User: The target is a TIGR02391 family protein from Actinomycetes.

Target sequence: MVQGVGKIDPIANWASITDPKPVVEPDNVLGACDQILGRLEAMVAKAEAEAISLVGVEGMHPVVWGAAGRLWRDGHFRHAVAAAAESLVAALKARTGRNDVAETALWQEVFSERAPAPGKPRLRWPGPSNDREVKTMNDGLRQFAPGVQMTIRNSAAHGTAELEEQAALERLAALSLLASWVDDCELAMAPPADGVSP

Starting antibody Fv, numbered sequentially along each chain: VH: EVQLQQSGPELVQPGASVKISCKTSGYPPNEPNVHWVKQSHGKSLEWIGGIKGFFGSTSYKQSFKDKATLTVDKSSSTAYMELNSLTSEDSAVYYCATFRSLYWGQGTLVTVSA VL: DILLTQSPAILSVSPGERVSFSCRASQSVGSNLHWFQQRINGSPRLLIEYASNLVSGIPSRFSGSGSGTDFTLTINSVESEDIADYYCQQRRSYPVTFGSGTKLEIK

Predicted structure:
């Protein structure tokens, strides 16, 4: 039973691997081959993980990736996050017809527990309001959506510091999730106040 | 009151394509969030896929992914399903319905002649 | 895919009787199970949404119960207009699936 075999660093011991050995021992040759195979297997696993990660980023919600994609590929990660966040709130404004309130307030209003009113549509998770899962999603979105606006969107738009790729990925994922959930919501509207038929 | 009005029956030859319309009226305009259901004669209902009208995001049952294409025209509040490469196995009534299935279209009979 | 198994395939009852329809899911759907009526040559009509919520305009003789994997639709006093096929549907997981249906006949 050989202890410590995993502590041998093939790079640090390169000379011992490449030099002729005084006694030809089949186990020494097999040991070197095993280490080389282990390195090749790790390199393959890393390449596969990196390929999967790249596909995952491009699979984000179109509102997010359509705005972020070019900036992301060019390595402008903070700007990619800012563009995605701006695209998402612009989509909310377009969907609701609302350009009259601050963006955080708009997120708060659309998910408010108040019923829709003329000019004040709501977003609602699909299903009856008395269903526990529907209530949980509505309550959660009422907190999450303004939170995303306040933390991710505002800081990305006003900051000057570079944003690391991993941190930017996490922010894009949060924006993408919010976009997907907004997409799943139904738009609840009141009838027109003046009673004019279309 | 929400209403879904589908296009009329289709009699088509094998290998052809057909495009079925589903016009939504009522609330809310420009967001025809619908899904499509197939019902072959004497059989149960089979979900084909759905489309969320605001961004046109689609989901499909895997068996229909290469058969059906869902689109939406937001300006006319009309959803569409195109079925390609038709065979006799595609002969059925096709329904559109709102996402929660509260409202259904009247159905569109597609007959693929041998 | 979540398989919905409806039993029995056919129910034959007299007017005024209480009847129950069974739907079993192959895995939990929580409360995301819905019941439909389809009369001959008609479109499906939603009766019960989210296991037990009676849809506006549906007669109060219809009710639903259950959660998880076992669900029941009940008509407490069957009327002749209830002759139809009855289907369950789940939307908890994609793809959306339907049961095979139960035909209600009136003697």
């Amino acid at each position: 039973m050989v202890q410590g075999v995993g502590k041998i660093d093939p790079i640090a011991n390169w000379a011992s691997i490449t030099d002729p050995k005084p006694v030809v021992e089949p186990d020494n040759v097999l040991g070197a081959c095993d280490q080389i195979l282990g390195r090749l297997e790790a390199m393959v696993a890393k390449a596969e993980a990196e390929a999967i990660s790249l596909v995952g980023v491009e699979g984000m919600h179109p509102v997010v990736w359509g705005a972020a994609g070019r900036l992301w590929r060019d390595g402008h990660f903070r700007h990619a996050v800012a563009a995605a966040a701006e695209s998402l709130v612009a989509a909310l404004k377009a969907r609701t017809g609302r350009n009259d309130v601050a963006e955080t307030a708009l997120w708060q209003e659309v998910f408010s527990e108040r019923a829709p009113a003329p000019g004040k549509p709501r977003l609602r998770w699909p299903g009856p309001s008395n269903d526990r899962e529907v209530k949980t999603m509505n309550d959660g979105l009422r907190q999450f959506a303004p939170g995303v606006q306040m933390t991710i969107r505002n800081s990305a738009a006003h900051g000057t510091a570079e944003l690391e790729e991993q941190a930017a990925l996490e922010r894009l994922a949060a924006l993408s999730l919010l976009a997907s959930w907004v997409d799943d919501c139904e738009l609840a509207m009141a009838p027109p106040a003046d009673g004019v038929s279309p | 009151e929400v209403q879904l009005q589908q296009s009329g029956p289709e009699l088509v030859q094998p290998g052809a394509s057909v495009k079925i319309s589903c016009k939504t009226s009522g609330y809310p305009p420009n967001e025809p969030n619908v899904h499509w259901v197939k019902q072959s004669h004497g059989k149960s209902l089979e979900w084909i896929g759905g489309i969320k009208g605001f961004f046109g995001s689609t989901s499909y049952k895997q068996s229909f992914k290469d058969k059906a294409t869902l689109t939406v025209d937001k300006s006319s509040s009309t959803a569409y399903m195109e079925l390609n490469s038709l065979t006799s196995e595609d002969s059925a009534v096709y329904y559109c319905a709102t996402f929660r299935s509260l409202y259904w279209g009247q159905g569109t009979l597609v007959t693929v002649s041998a | 895919d979540i398989l919905l198994t409806q039993s029995p395939a056919i129910l034959s009852v007299s007017p005024g009787e209480r009847v129950s329809f069974s739907c079993r899911a192959s895995q939990s759907v929580g409360s995301n199970l819905h019941w439909f009526q389809q009369r001959i040559n008609g479109s499906p009509r939603l009766l019960i949404e989210y296991a037990s919520n009676l849809v506006s305009g549906i007669p109060s003789r219809f009710s639903g119960s259950g959660s998880g994997t076992d669900f029941t639709l009940t008509i407490n006093s069957v009327e002749s207009e209830d002759i139809a096929d009855y289907y369950c549907q789940q939307r908890r997981s994609y793809p959306v699936t339907f049961g095979s249906g139960t035909k209600l006949e009136i003697k």

All structures and outcomes here are computed predictions, not measurements.

Can you tell me whether VL Y50->I improves affinity for the target?

Reply: No, predicted affinity is steady, and the starting design remains the parent. Isoleucine still rests against target P128 but loses tyrosine's contact with G127 and hydrogen bond to the P126 backbone. The binder shifts and sheds contacts elsewhere too, so the contacts don't explain the tie.

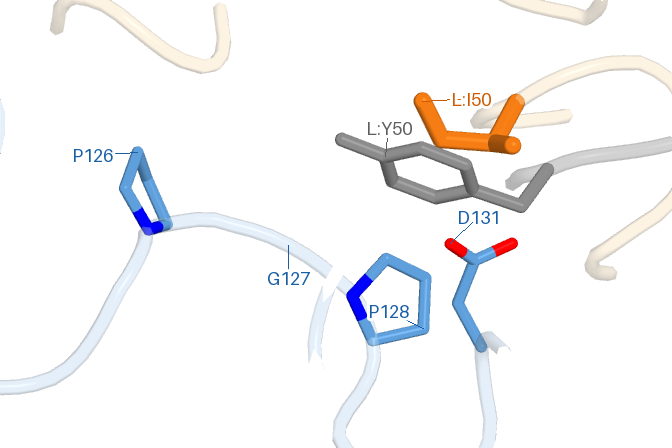
VL Y50->I beside target P126, G127, P128 and D131, with the old side chain gray, the new one orange and target residues blue. Throughout, dashed lines are the polar contacts of just the one model drawn; some don't hold up in repeat predictions, and the text doesn't count them.

User: Do VH Y27->P and VH R100->Y damage the interface?

Reply: Yes, binding likely suffers badly, and no reliable complex emerges. VH Y27 only grazes target M189, whereas VH R100, in CDR-H3, lies against P126 and forms a salt bridge with E186. Tyrosine cannot supply that charge, though the proline may also distort CDR-H1.

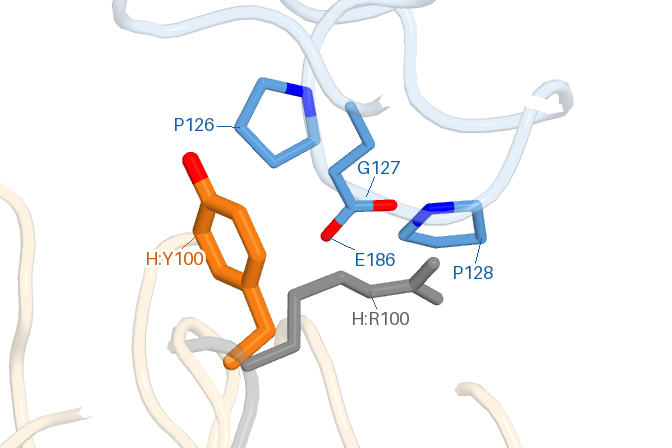
VH R100->Y overlaid on the parent's pose, near target P126 and E186.

User: Say whether VH K52->L with VH F55->P hurts or helps binding.

Reply: The pair is predicted to hurt greatly, leaving the binding position uncertain. In the parent's CDR-H2, the lysine pairs with target D184 and the phenylalanine covers H61, V63, A91 and D183. Losing either the charge or the broad ring could be responsible.

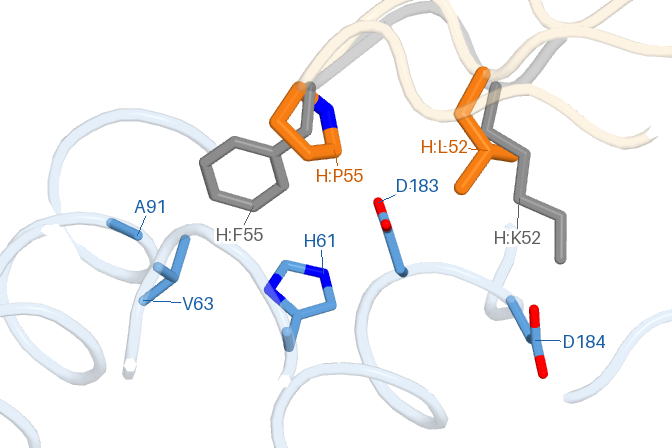
VH K52->L and F55->P overlaid on the parent's pose, near target H61, V63, D183 and D184.

User: Briefly, how do VH F99->N and VH R100->L change binding?

Reply: They sharply erode predicted binding, with no dependable pose. Both original residues press against target P126. Asparagine offers that proline less nonpolar surface, and leucine cannot form the salt bridge to E186.

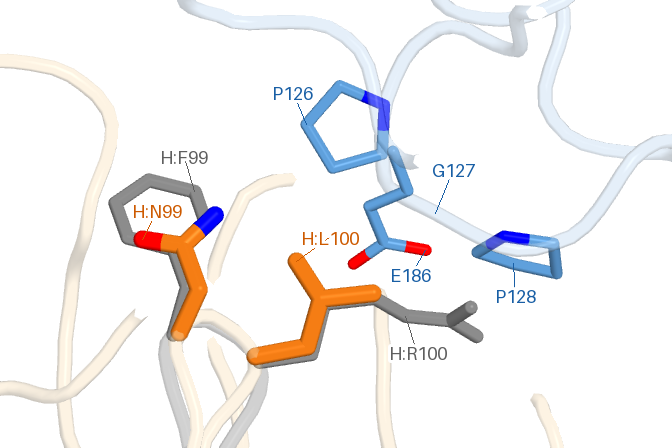
VH F99->N and R100->L overlaid on the parent's pose, near target P126 and E186.

User: How do VL N53->H and VL Y94->N alter recognition of the target?

Reply: Predicted recognition improves, and this design becomes the parent. In CDR-L2, VL N53 only brushes target P128, while histidine lies against P128, N130 and D131 and hydrogen-bonds to N130. A polar ring seems to suit this loop. As the binder shifts, VL Y50 reaches target V134 and VL S31 gains a backbone hydrogen bond with E133. VL position 94 makes no stable contact either way, but its contribution cannot be separated.

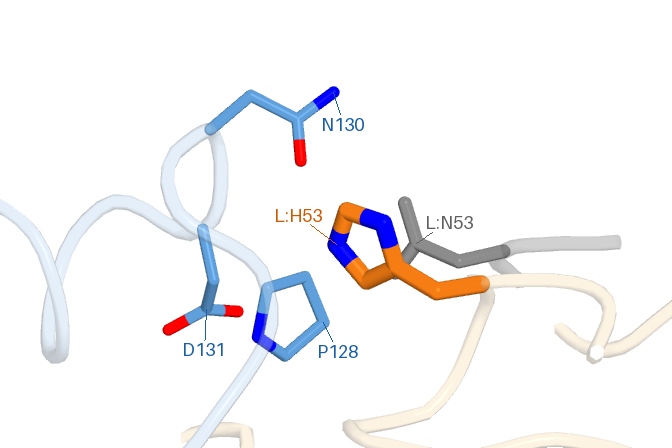
VL N53->H beside target P128, N130 and D131.

User: Do VH F54->Y and VH R100->P improve affinity?

Reply: No, predicted affinity drops steeply. Tyrosine keeps phenylalanine's contact with target R95 but loses A94. Proline holds only P126, giving up G127 and the E186 salt bridge. The binder also moves, breaking VL S31's hydrogen bond to target D131.

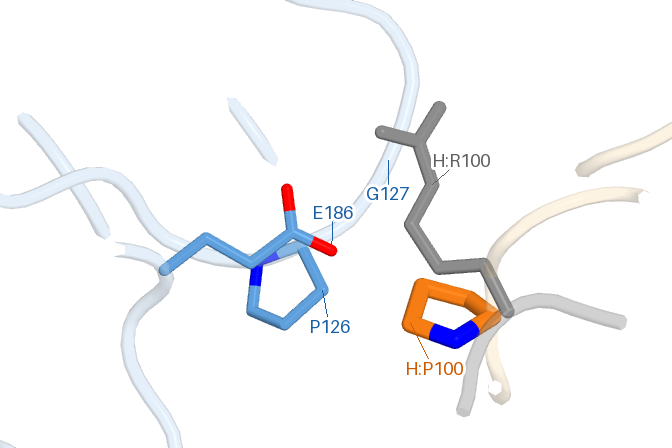
VH R100->P near target P126, G127 and E186, with the parent overlaid on the new pose.

User: Would VL H53->V and VL R92->H damage the interface?

Reply: Yes, binding likely suffers heavily. Valine touches only target P128 and has no polar group to bond with N130. In CDR-L3, histidine loses arginine's salt bridge to target E133, plausibly because it is shorter and mostly uncharged. Nearby VL contacts fall away as the pose shifts.

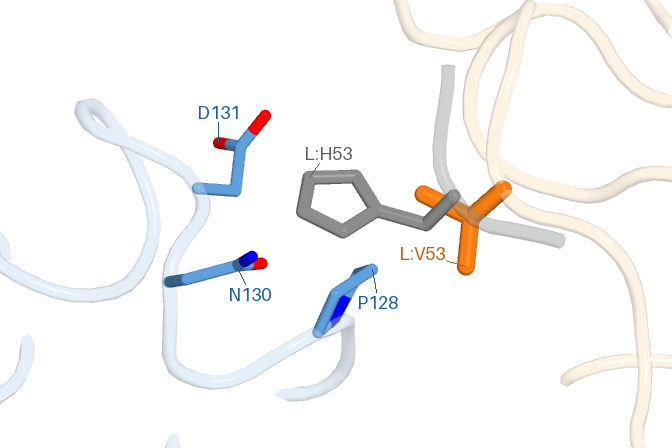
VL H53->V beside target P128, N130 and D131.

User: Does VH R100->Y with VL Y50->I hurt or help?

Reply: It hurts severely in the prediction, and no trustworthy pose results. The isoleucine was tolerated earlier, which casts suspicion on losing the arginine's bridge to target E186. However, VL Y50 also touches target D131 and V134 in this parent, so replacing it may now cost more.

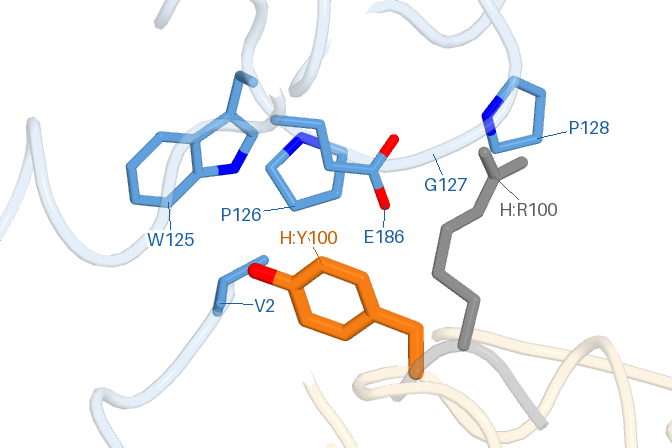
VH R100->Y near target P126, G127 and E186.

User: What does VL S31->R do to binding?

Reply: It boosts predicted binding, making this design the new parent. The CDR-L1 serine hydrogen-bonds to target D131. Arginine forms a salt bridge there instead, stretches along D131, R132 and E133, and keeps the backbone hydrogen bond with E133. Those gains apparently outweigh its closeness to the positive R132.

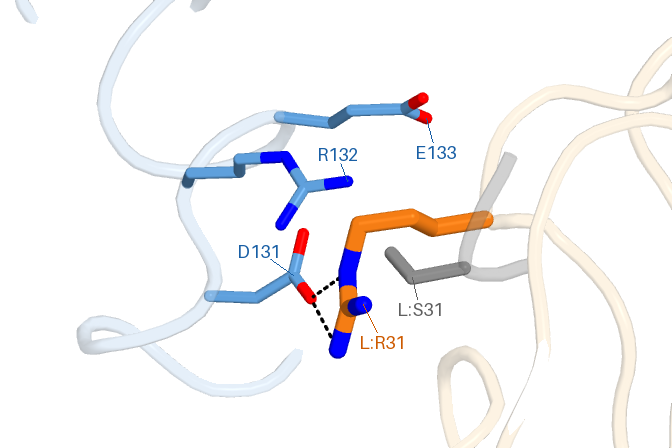
VL S31->R beside target D131, R132 and E133.

User: How is recognition altered by VH E31->D and VL Y50->E?

Reply: Modelled recognition worsens greatly. The shorter aspartate keeps the salt bridge to target R95 but loses its packing against R95 and L187. Glutamate gives up tyrosine's hydrogen bond to target P126 and contacts with G127 and V134. It also sits near the acidic D131 and E133, where repulsion is likely, and VL R31 loses much of its hold.

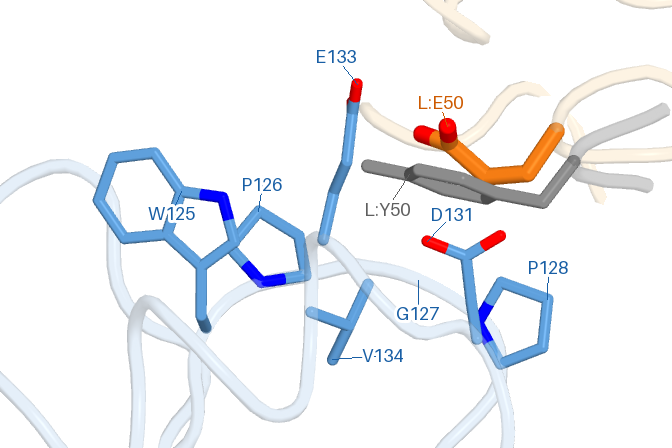
VL Y50->E near target P126, P128, D131, E133 and V134.

User: Is affinity improved by VH R100->A with VL E49->W?

Reply: No, computed affinity falls a long way. The framework tryptophan adds target G127 to glutamate's P128 contact, but alanine loses arginine's packing and salt bridge, scarcely reaching E186. The binder shifts, and VL R31 no longer lies against target D131 and R132.

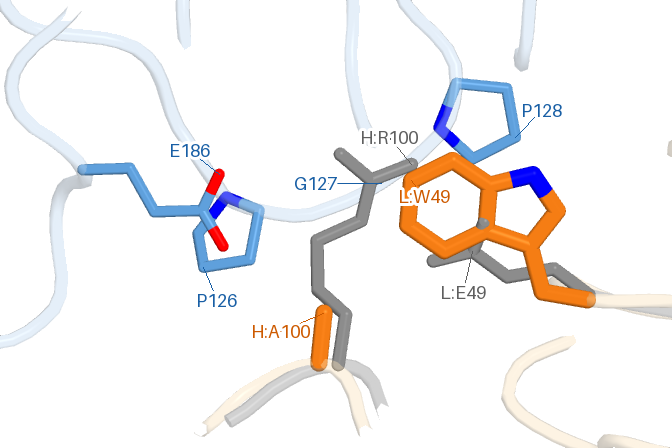
VH R100->A and VL E49->W near target P126, G127, P128 and E186.

User: Is the interface damaged by VL G30->Y and VL Y50->D?

Reply: Yes, binding likely suffers greatly, with no credible pose. The glycine hardly meets target E133, and a bulky ring might disturb CDR-L1. Aspartate removes VL Y50's broad contact and, like glutamate, would bring negative charge near target D131 and E133.

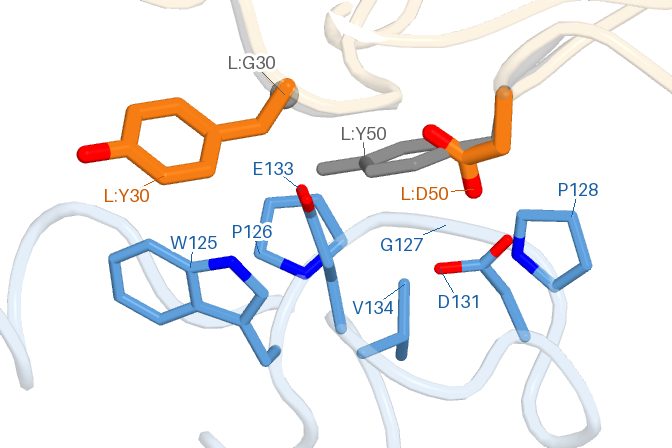
VL G30->Y and Y50->D overlaid on the parent's pose, near target P126, D131 and E133.

User: Say whether VH K52->I with VL E49->I helps or hurts.

Reply: It is expected to hurt badly, and the complex cannot be placed reliably. In the parent, VL E49 touches target P128 and VH K52 bridges to D184. Again a nonpolar residue replaces the lysine facing two aspartates, a plausible cause, though the framework mutation may contribute.

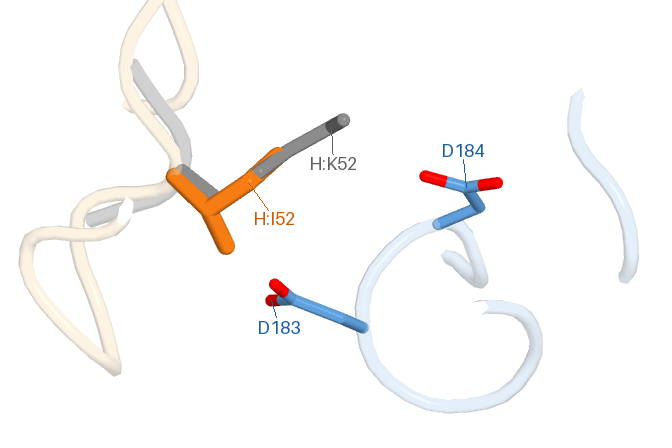
VH K52->I overlaid on the parent's pose, near target D183 and D184.

User: Explain briefly how VL R31->K changes binding.

Reply: It strongly erodes predicted binding. Lysine only skims target D131, losing the salt bridge and the contacts with R132 and E133. VL Y50 also loses target D131 and V134, and VL H53 its hydrogen bond to N130. Positive charge alone seems insufficient: arginine's reach and flat guanidinium group probably matter.

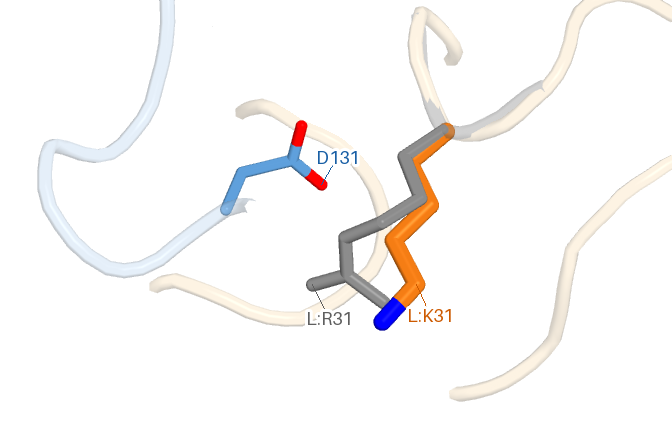
VL R31->K near target D131, with the parent overlaid on the new pose.

User: How do VL R31->D and VL H53->N affect recognition?

Reply: Predicted recognition becomes far worse, with no convincing pose. Aspartate would face target D131 with a like charge where arginine makes a salt bridge. Asparagine restores the starting residue, removing the ring that hydrogen-bonds to target N130 and D131 in this parent.

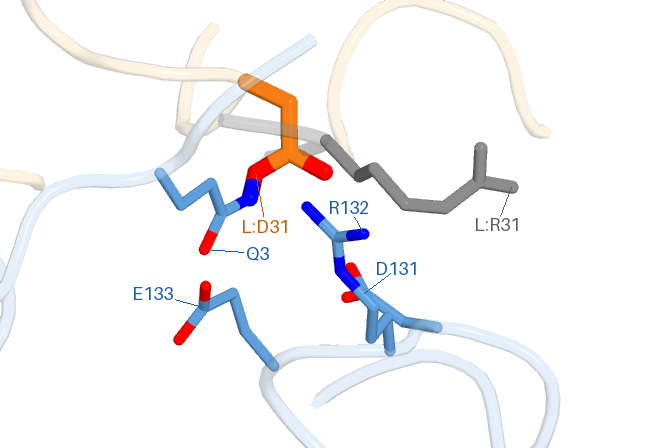
VL R31->D near target D131, R132 and E133.

User: Can you tell me whether VH P29->S and VH S57->T improve affinity?

Reply: Yes, predicted affinity improves, and both carry forward into the new parent. The CDR-H1 proline has no stable contact, whereas serine settles against target L187, perhaps because the loop is freer. In CDR-H2, threonine preserves serine's hydrogen bond to target D183. Neither mutation can be credited alone.

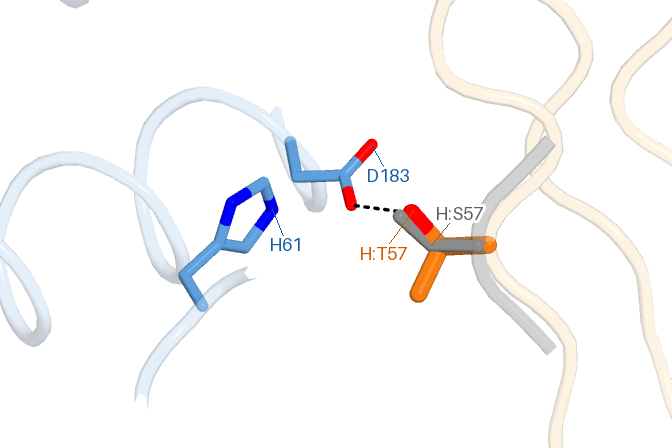
VH S57->T beside target H61 and D183.

User: Do VH P28->S and VH F55->H damage the interface?

Reply: Yes, binding likely suffers severely, so the parent stays. VH position 28 just skirts target M189 either way. Histidine keeps phenylalanine's contacts with target H61, V63 and D183 but loses A91, suggesting a poorer match for this partly nonpolar patch. VH S29 also leaves target L187.

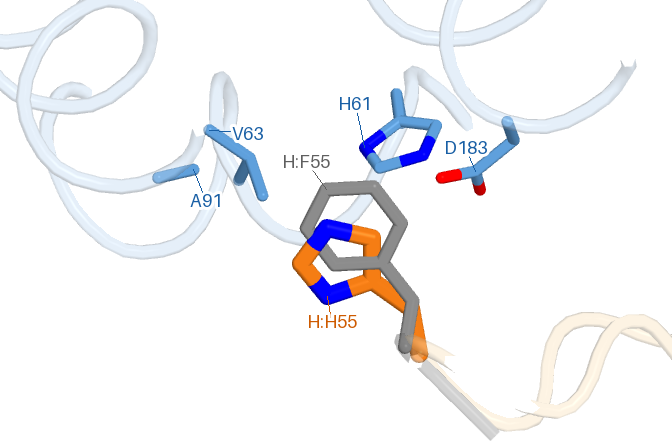
VH F55->H beside target H61, V63, A91 and D183.

User: Which design is best overall, and what does this target want?

Reply: The best combines VH P29->S and S57->T with VL S31->R, N53->H and Y94->N. Its interface is confidently modelled, and it is predicted to bind far better than the start.

Final sequence: VH: EVQLQQSGPELVQPGASVKISCKTSGYPSNEPNVHWVKQSHGKSLEWIGGIKGFFGTTSYKQSFKDKATLTVDKSSSTAYMELNSLTSEDSAVYYCATFRSLYWGQGTLVTVSA VL: DILLTQSPAILSVSPGERVSFSCRASQSVGRNLHWFQQRINGSPRLLIEYASHLVSGIPSRFSGSGSGTDFTLTINSVESEDIADYYCQQRRSNPVTFGSGTKLEIK

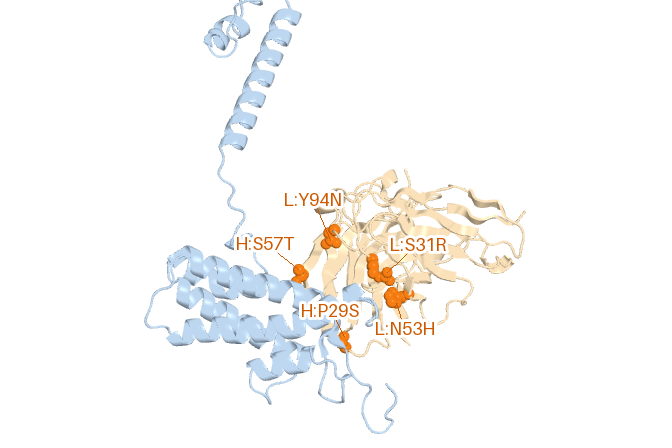
The final complex, with the target pale blue, the binder pale orange and side chains that differ from the start as orange spheres.

The predictions favor complementary charges: VL R31 against target D131, VH R100 against E186, VH K52 against D184, and VH E31 against R95. Along the target's P126 to D131 loop they favor rings, with VH F99 and VL Y50 for packing and VL H53 for both packing and hydrogen bonds. VH F54 and F55 cover the helical surface around target V63, A91 and A94, while small hydroxyl-bearing residues fit at VH 57, bonding to D183, and VH 29, beside L187.

They disfavor lysine at VL 31, acidic side chains near target D131 and E133, and uncharged replacements for VH K52 or R100. The evidence is firmest at VL 31, since most other preferences are inferred from paired mutations.